# Side-chain replacements in a nanobody against a winged helix-turn-helix regulator

The surface covered by the nanobody was largely helical and combined two stretches of the target, a winged helix-turn-helix transcriptional regulator from Sphingomonadaceae. One stretch presented methionine, alanine, serine and arginine side chains to CDR3. The other, a helix rich in acidic residues and histidines, lay mainly against CDR2.

Target sequence: MCVETNLIGDVPLRQAESDEIFHHLTRRWVLQILMALNSRQMRFTCLRRAIPKVSANVLTARLRELETARLITRTNLPPPTVYQVYELGPLAQDLRPALDHLEHWKLHLSEFNRSTPLDDEQ

Starting nanobody (VHH) sequence: EVQLVESGGGLVQPGGSLRLSCAASGRTFSNNKMGWFRQAPGKGRELVASINSLGDLTYYPDSVEGRFTISRDNAKRMVYLQMNSLRAEDTAVYYCAADVYGYDPDFVGYWGQGTQVTVSS

Predicted structure:
Amino acid sequence: MCVETNLIGDVPLRQAESDEIFHHLTRRWVLQILMALNSRQMRFTCLRRAIPKVSANVLTARLRELETARLITRTNLPPPTVYQVYELGPLAQDLRPALDHLEHWKLHLSEFNRSTPLDDEQ
Amino acid sequence: EVQLVESGGGLVQPGGSLRLSCAASGRTFSNNKMGWFRQAPGKGRELVASINSLGDLTYYPDSVEGRFTISRDNAKRMVYLQMNSLRAEDTAVYYCAADVYGYDPDFVGYWGQGTQVTVSS
């Protein structure tokens, strides 16, 4: 049975903080970003190609939000190129097995769609 | 940086078997999703097997499922592809790949040099 409570001072701060961090995972495009970075660090343009439907403005906003939440980190590549790369941050390292399972499931969906059985009389 | 060296390719009769090996060097092998791609003459590179960093999740396209098996030994930094029931259409250069994302070769982080597999009577 779900218990309805109006407790602000009784809720542990760590639980409220984890709920806010977890909320970032439900934002549009965030799972796709984390799944791509689970494979390797990527530049912005590589992330755009990995998520073809995301706009540049939306991706920029999501990356900033994820960086602030410490789910990703951004680092500068050394000269002569001035490129920034993104990678999974320390708070997201324990997510890797779950991201692996999501990618695995997604790969099988791709094969299922291409190999949908035909009826005998088609 | 990861360096990948394939071995085990060769000429084999239809219905035969080969085992490909990939030796990886570099500090990130245990965290890398690994895979095997192949490239037939006149075609692009296509994924034939992938395995996650823990080794507990594998993927195969329908064209090779049941015939090919990918495995890894993280302690030895090795990835293997066991190929059974080989067919003429499996003839290709086979590439070990590190930092695989989905089936798209454009997102692979590192490639080996490739090893030729020829299935011919």
């Amino acid at each position: 049975m779900c218990v309805e409570t109006n407790l602000i001072g009784d809720v542990p701060l760590r639980q409220a903080e984890s709920d806010e961090i977890f909320h970032h995972l439900t934002r549009r495009w965030v799972l796709q970003i984390l799944m791509a970075l689970n494979s390797r660090q990527m530049r912005f343009t590589c992330l755009r190609r990995a998520i073809p439907k995301v706009s540049a403005n939306v991706l920029t906003a999501r990356l900033r939000e994820l960086e602030t939440a410490r789910l990703i980190t951004r680092t500068n590549l050394p000269p002569p190129t001035v490129y920034q790369v993104y990678e999974l941050g320390p708070l997201a390292q324990d997510l890797r097995p779950a991201l692996d399972h999501l990618e695995h499931w997604k790969l099988h969906l791709s094969e299922f769609n291409r190999s949908t059985p035909l009826d005998d009389e088609q | 940086e990861v360096q990948l060296v394939e071995s085990g390719g060769g000429l084999v009769q239809p219905g035969g078997s080969l085992r490909l090996s990939c030796a990886a060097s570099g500090r990130t092998f245990s965290n890398n999703k690994m895979g095997w791609f192949r490239q037939a003459p006149g075609k692009g590179r296509e994924l034939v097997a992938s395995i996650n960093s823990l080794g507990d999740l594998t993927y195969y396209p329908d064209s090779v499922e049941g015939r090919f098996t990918i495995s890894r030994d993280n302690a030895k930094r090795m990835v293997y592809l066991q190929m059974n029931s080989l067919r003429a259409e499996d003839t290709a250069v086979y590439y070990c790949a590190a930092d695989v994302y989905g089936y798209d070769p454009d997102f692979v982080g590192y490639w080996g040099q490739g090893t030729q597999v020829t299935v011919s009577s």

All structures and binding effects described here were computed, and experiments would be needed to confirm them. Residues were numbered sequentially along each chain, without an antibody numbering scheme. Each design was made from, and compared with, the template, meaning the best design up to that point.

## Tyr101→Arg

Replacing Tyr101 in CDR3 with arginine was predicted to destabilize the complex severely. The tyrosine had rested against target Met35, Ala36, Ser39 and Glu103, bridging both stretches of the surface. The arginine design could not be placed reliably, so its contacts were unknown. Although arginine might have paired with target Glu103, a flexible, charged chain was probably a poor substitute for a ring beside the nonpolar methionine and alanine. The starting sequence remained the template.

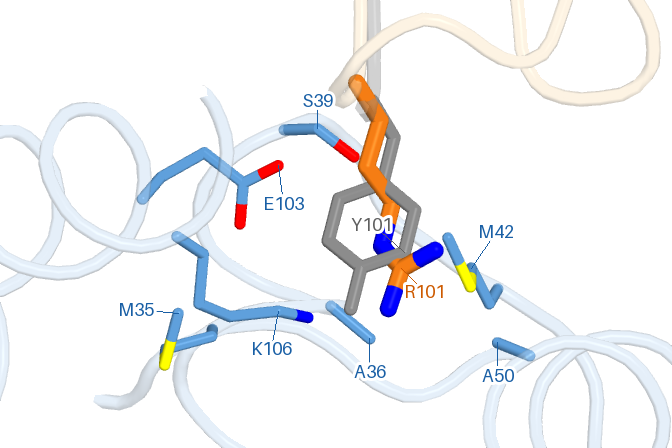
Tyr101→Arg near target Met35, Ala36, Ser39 and Glu103, with the old side chain in gray, the new one in orange and target residues in blue. The close-ups each come from a single predicted structure, whose polar contacts are dashed; only those that persist from model to model count as bonds in the text.

## Phe107→Leu

The Phe107→Leu replacement in CDR3 gave a better predicted binder. Phenylalanine had lain against target Cys46, Arg49 and Ala50, with its backbone hydrogen-bonded to target Arg40. Leucine kept all of these except the Cys46 contact.

Elsewhere, binder Asp104 formed a salt bridge with target Arg49, binder Asp106 moved against the same arginine, and binder Tyr101 reached target Ala50. Binder Asn52 lost its close packing with target Asp100. The smaller hydrophobic side chain may have let CDR3 settle closer to the target. This design became the template.

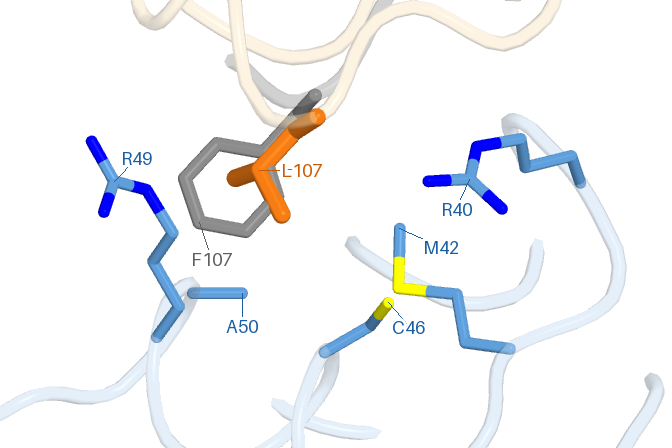
Phe107→Leu beside target Arg40, Cys46, Arg49 and Ala50.

## Leu107→Ser

With serine in place of binder Leu107, the predicted effect was strongly negative. No dependable binding mode emerged to compare with leucine's packing against target Arg49 and Ala50. Serine could in principle make the same backbone hydrogen bond to target Arg40, so the likelier problem was the loss of nonpolar bulk, which both phenylalanine and leucine had supplied. Leucine was retained.

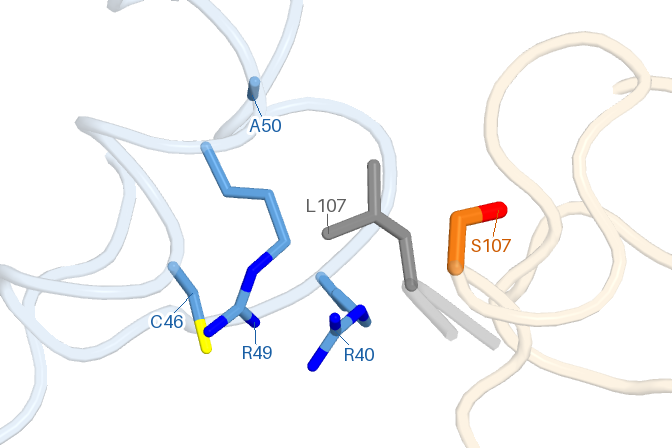
Leu107→Ser with target Arg40, Cys46, Arg49 and Ala50.

## Leu57→Glu

Leu57→Glu, in CDR2, was expected to hurt binding considerably. Leucine had covered target Asp100, His101 and His104, whereas the position of the glutamate design on the target was uncertain. The replacement removed a hydrophobic partner for the histidine rings and would have brought a negative charge close to target Asp100. Either could have contributed, and the template was unchanged.

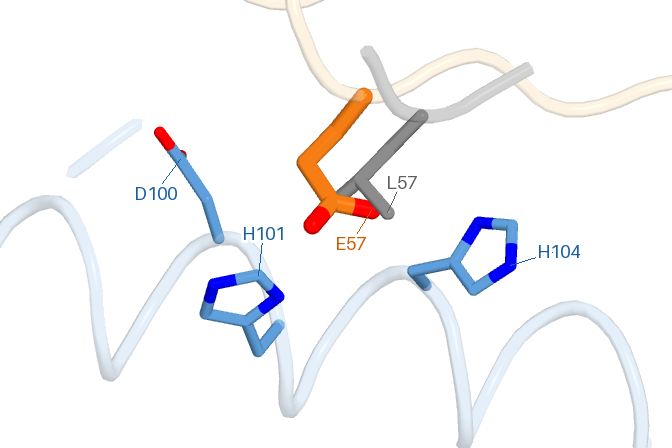
Leu57→Glu next to target Asp100, His101 and His104.

## Val108→Ile

Lengthening Val108 in CDR3 to isoleucine produced a poorer predicted binder. Both side chains only grazed target Arg40, and the contacts did not explain the difference. Valine was kept.

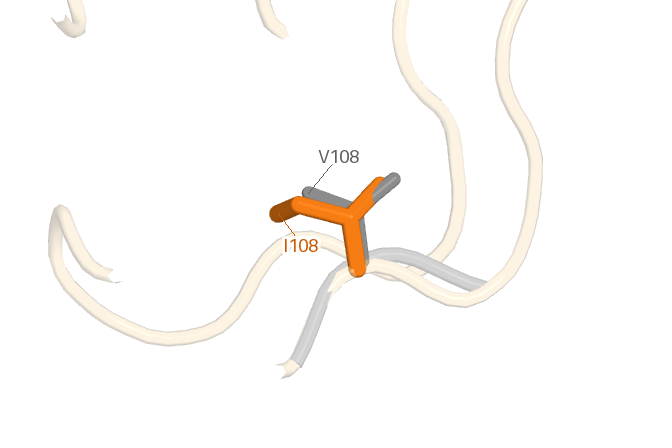
Val108→Ile, with no target residue near enough to be drawn.

## Leu57→Ile and Tyr101→Trp

Together, Leu57→Ile in CDR2 and Tyr101→Trp in CDR3 were predicted to destabilize the complex greatly. In the template, the leucine met target Asp100, His101 and His104, and the tyrosine met target Met35, Ala36, Ser39, Ala50 and Glu103. The new design had no trustworthy placement. Both replacements preserved chemical class while altering shape, but this design alone could not show which was responsible. The pair was not adopted.

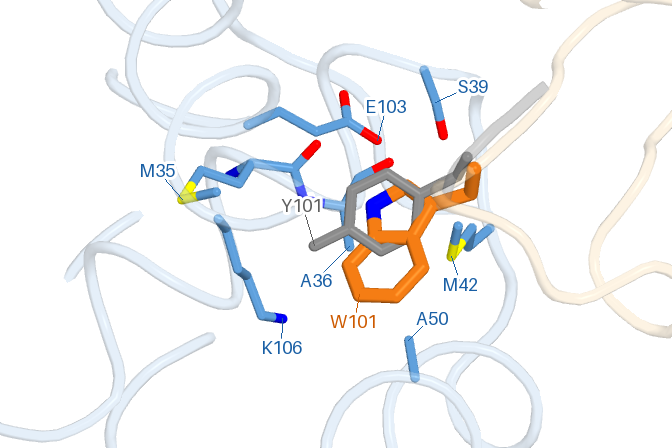
Tyr101→Trp in the double replacement, among target Met35, Ala36, Ser39, Ala50, Glu103 and Lys106.

## Tyr101→Trp

On its own, Tyr101→Trp also had a large negative predicted effect. The binding mode was again unresolved, so this replacement was enough to account for the preceding result. Tyrosine had fitted between target Met35, Ala36, Ser39 and Ala50 on one side and Glu103 on the other, and the larger indole may not have fitted that space. Aromatic character alone appeared insufficient, and tyrosine stayed.

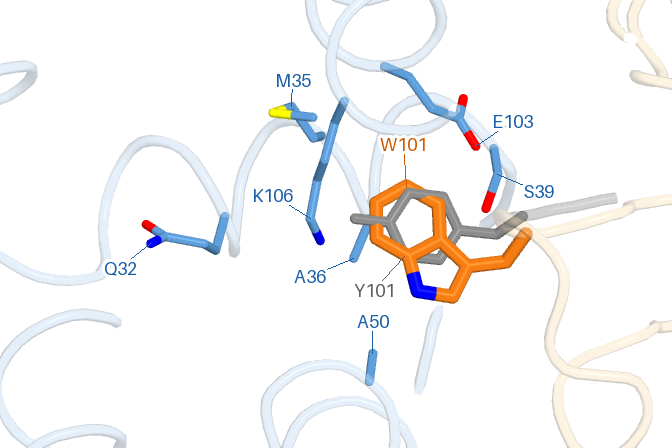
Tyr101→Trp as a single replacement, with target Met35, Ala36, Ser39, Ala50 and Glu103.

## Leu57→Ile

The design carrying only Leu57→Ile was a poorer predicted binder than the template. Isoleucine touched the same target residues, Asp100, His101 and His104, and binder Asn52 regained its packing against target Asp100, so no lost contact explained the decline. Branching nearer the backbone may have made the fit less comfortable, although the penalty was milder than with glutamate. Leucine remained in the template.

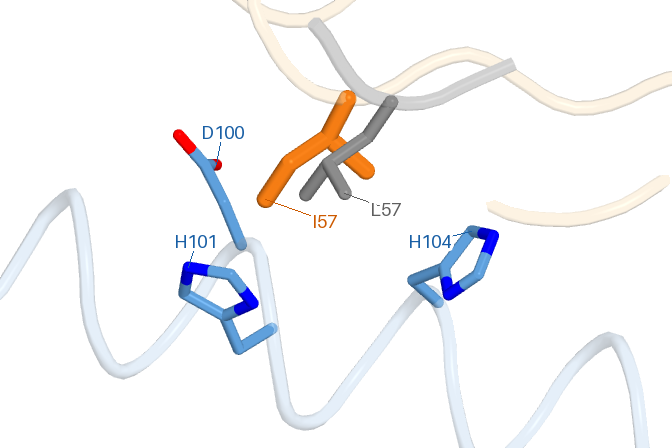
Leu57→Ile against target Asp100, His101 and His104.

## Leu57→Tyr and Tyr101→Ile

Combining Leu57→Tyr with Tyr101→Ile was expected to hurt binding badly. The complex could not be modelled with confidence. A larger ring would have had to fit where leucine met target Asp100, His101 and His104, while a shorter aliphatic side chain would have had to span the gap from target Met35 to Glu103. Neither replacement was tested alone, so their effects could not be separated. Both were discarded.

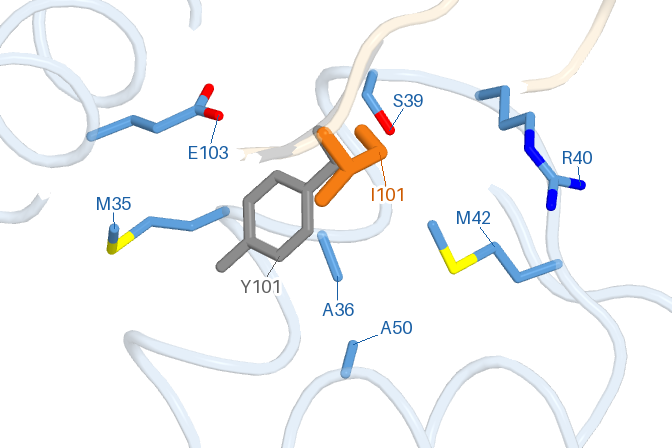
Tyr101→Ile laid onto the template's pose, near target Met35, Ala36, Ser39, Ala50 and Glu103.

## Tyr59→Phe

Removing the hydroxyl in CDR2 by Tyr59→Phe was predicted to stabilize the complex. Phenylalanine preserved the ring's packing against target Leu107 and Glu111 but gave up the hydrogen bond to Glu111. Meanwhile, binder Tyr103 gained contact with target Leu107 and a hydrogen bond to the backbone of target Glu111, and binder Asp99 formed a backbone hydrogen bond with target Ser39.

An exposed hydrogen bond competes with water and may contribute little, so the ring was probably the useful part of this residue. The replacement was carried into the template.

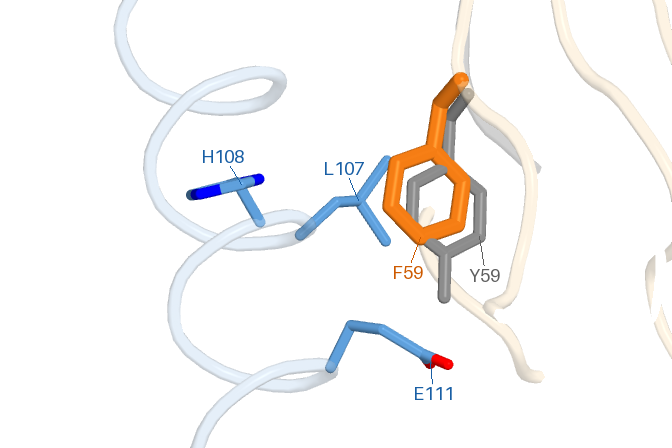
Tyr59→Phe beside target Leu107, His108 and Glu111.

## Ser50→Trp and Val100→Leu

For Ser50→Trp in CDR2 together with Val100→Leu in CDR3, the predicted effect was positive. Serine had only brushed target Leu107, whereas tryptophan lay against target Glu103, His104 and Leu107 and hydrogen-bonded to Glu103. Binder Leu100 kept valine's backbone hydrogen bond to target Ser39. Binder Tyr101 gained a hydrogen bond to target Lys106, while binder Asp99 lost its bond to target Ser39.

The indole seemed to fill unused space while offering its NH to an acidic partner. Neither replacement was isolated, however, so the gain belonged to the pair, and both entered the template.

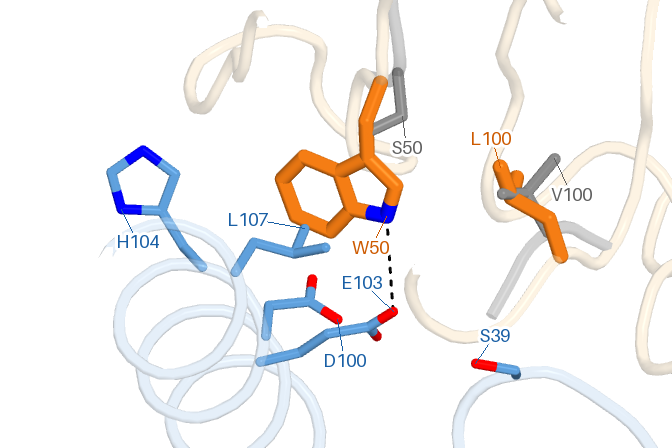
Ser50→Trp and Val100→Leu with target Ser39, Glu103, His104 and Leu107.

## Val108→Tyr

Val108→Tyr in CDR3 yielded a much poorer predicted binder. Like valine, tyrosine made only marginal contact with target Arg40, but the interface changed elsewhere. Binder Trp50 lost its hydrogen bond to target Glu103, and binder Tyr101 lost both its packing against that glutamate and its hydrogen bond to target Lys106. A new bond from binder Lys33 to the backbone of target Asn38 did not compensate.

Together with the isoleucine result, this suggested that extra bulk here disturbed the seating of CDR3. The template kept valine.

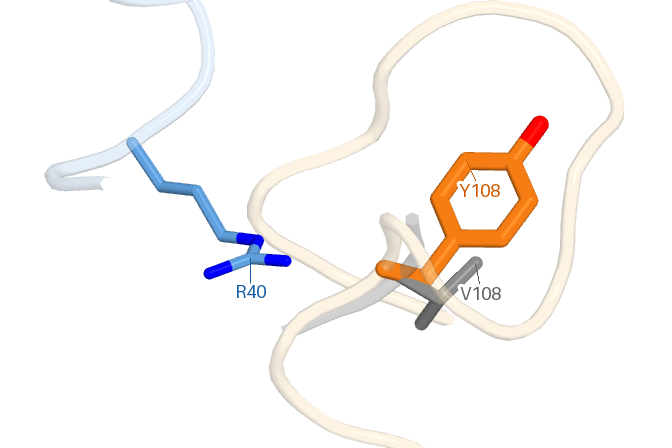
Val108→Tyr near target Arg40.

## Phe59→Tyr and Asp99→Trp

Phe59→Tyr in CDR2, combined with Asp99→Trp in CDR3, was predicted to destabilize the complex markedly. In the template, the phenylalanine contacted target Leu107, His108 and Glu111, and the aspartate sat against target Arg40. No reliable arrangement was found for the new design. Earlier templates had accommodated Tyr59, which cast suspicion on the bulky tryptophan and the loss of negative charge beside the arginine, but that replacement was not tested separately. Neither was kept.

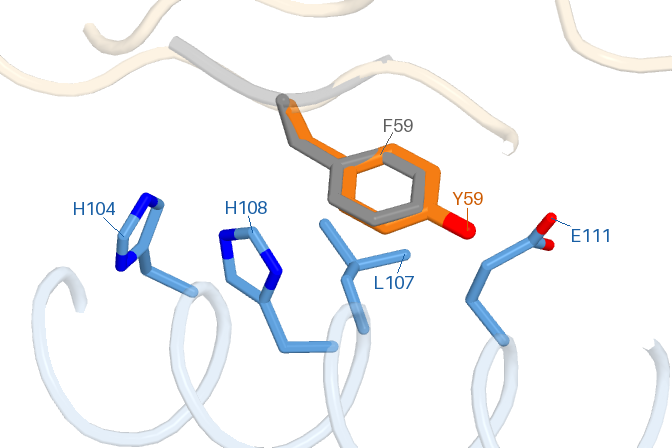
Phe59→Tyr laid onto the template's pose, with target His104, Leu107, His108 and Glu111.

## Tyr103→Glu

Tyr103→Glu in CDR3 left predicted binding essentially unchanged. Tyrosine had lain along target Leu107, Ser110, Glu111 and Arg114, hydrogen-bonding to Glu111 and to the backbone of Leu107. Glutamate exchanged all this for a salt bridge with target Arg114. The charge pair may have offset the lost packing, but with no clear gain, tyrosine was retained.

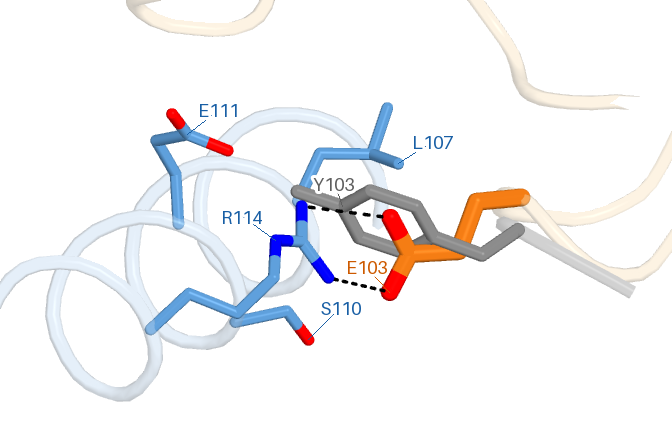
Tyr103→Glu alongside target Leu107, Ser110, Glu111 and Arg114.

## Thr58→Val

The predicted effect of Thr58→Val in CDR2 was neutral. Both residues hydrogen-bonded to target His104 through their backbone, which probably explained why exchanging a hydroxyl for a methyl group mattered little. Threonine stayed in place.

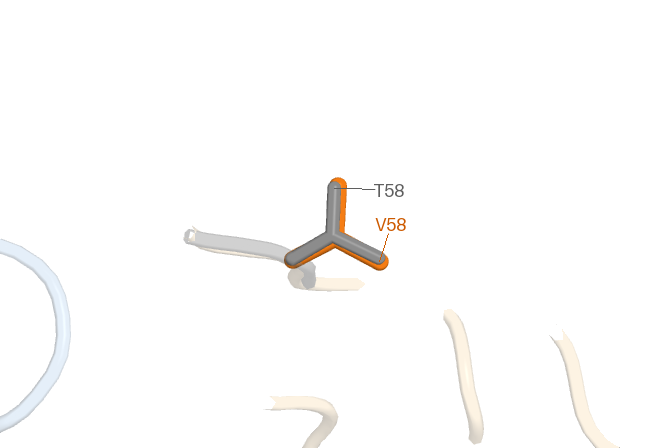
Thr58→Val, with no target residue within drawing distance.

## The final design

The best design carried Ser50→Trp, Tyr59→Phe, Val100→Leu and Phe107→Leu. It was a far better predicted binder than the starting nanobody, and its interface was modelled with confidence.

Final sequence: EVQLVESGGGLVQPGGSLRLSCAASGRTFSNNKMGWFRQAPGKGRELVAWINSLGDLTFYPDSVEGRFTISRDNAKRMVYLQMNSLRAEDTAVYYCAADLYGYDPDLVGYWGQGTQVTVSS

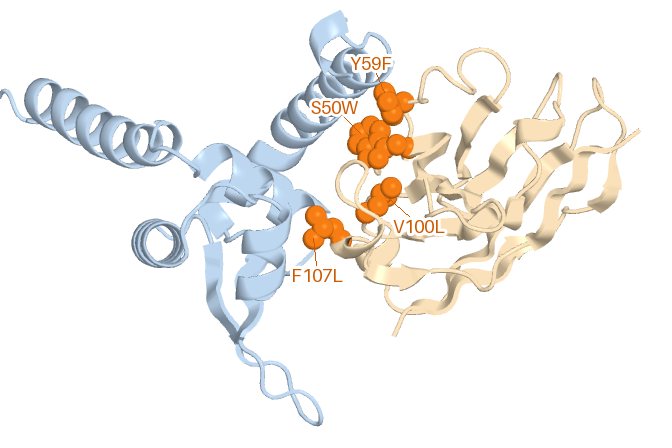
The whole final complex, with the target in pale blue, the binder in pale orange and side chains differing from the start as orange spheres.

## What the predictions favored for this target

The predictions favored closely fitted hydrophobic and aromatic side chains, flanked by complementary charges. In CDR3, tyrosine was preferred at position 101, between target Met35 and Glu103, and leucine at 107, against target Arg49 and Ala50. In CDR2, the preferred residues were leucine at 57, over target His101 and His104, and phenylalanine at 59, against target Leu107. Binder Trp50 added to the cover of this helix, although it was favored only as a pair with binder Leu100.

Around this core, binder Lys33 formed salt bridges with target Asp100 and Glu103, and binder Asp104 and Asp106 with target Arg49. Binder position 103 accepted tyrosine or glutamate, and position 58 threonine or valine.

The predictions argued against arginine or tryptophan at binder position 101, serine at 107, glutamate or isoleucine at 57, and enlargement of valine at 108. Tryptophan at binder position 99 was also suspect, though only on the evidence of a double replacement.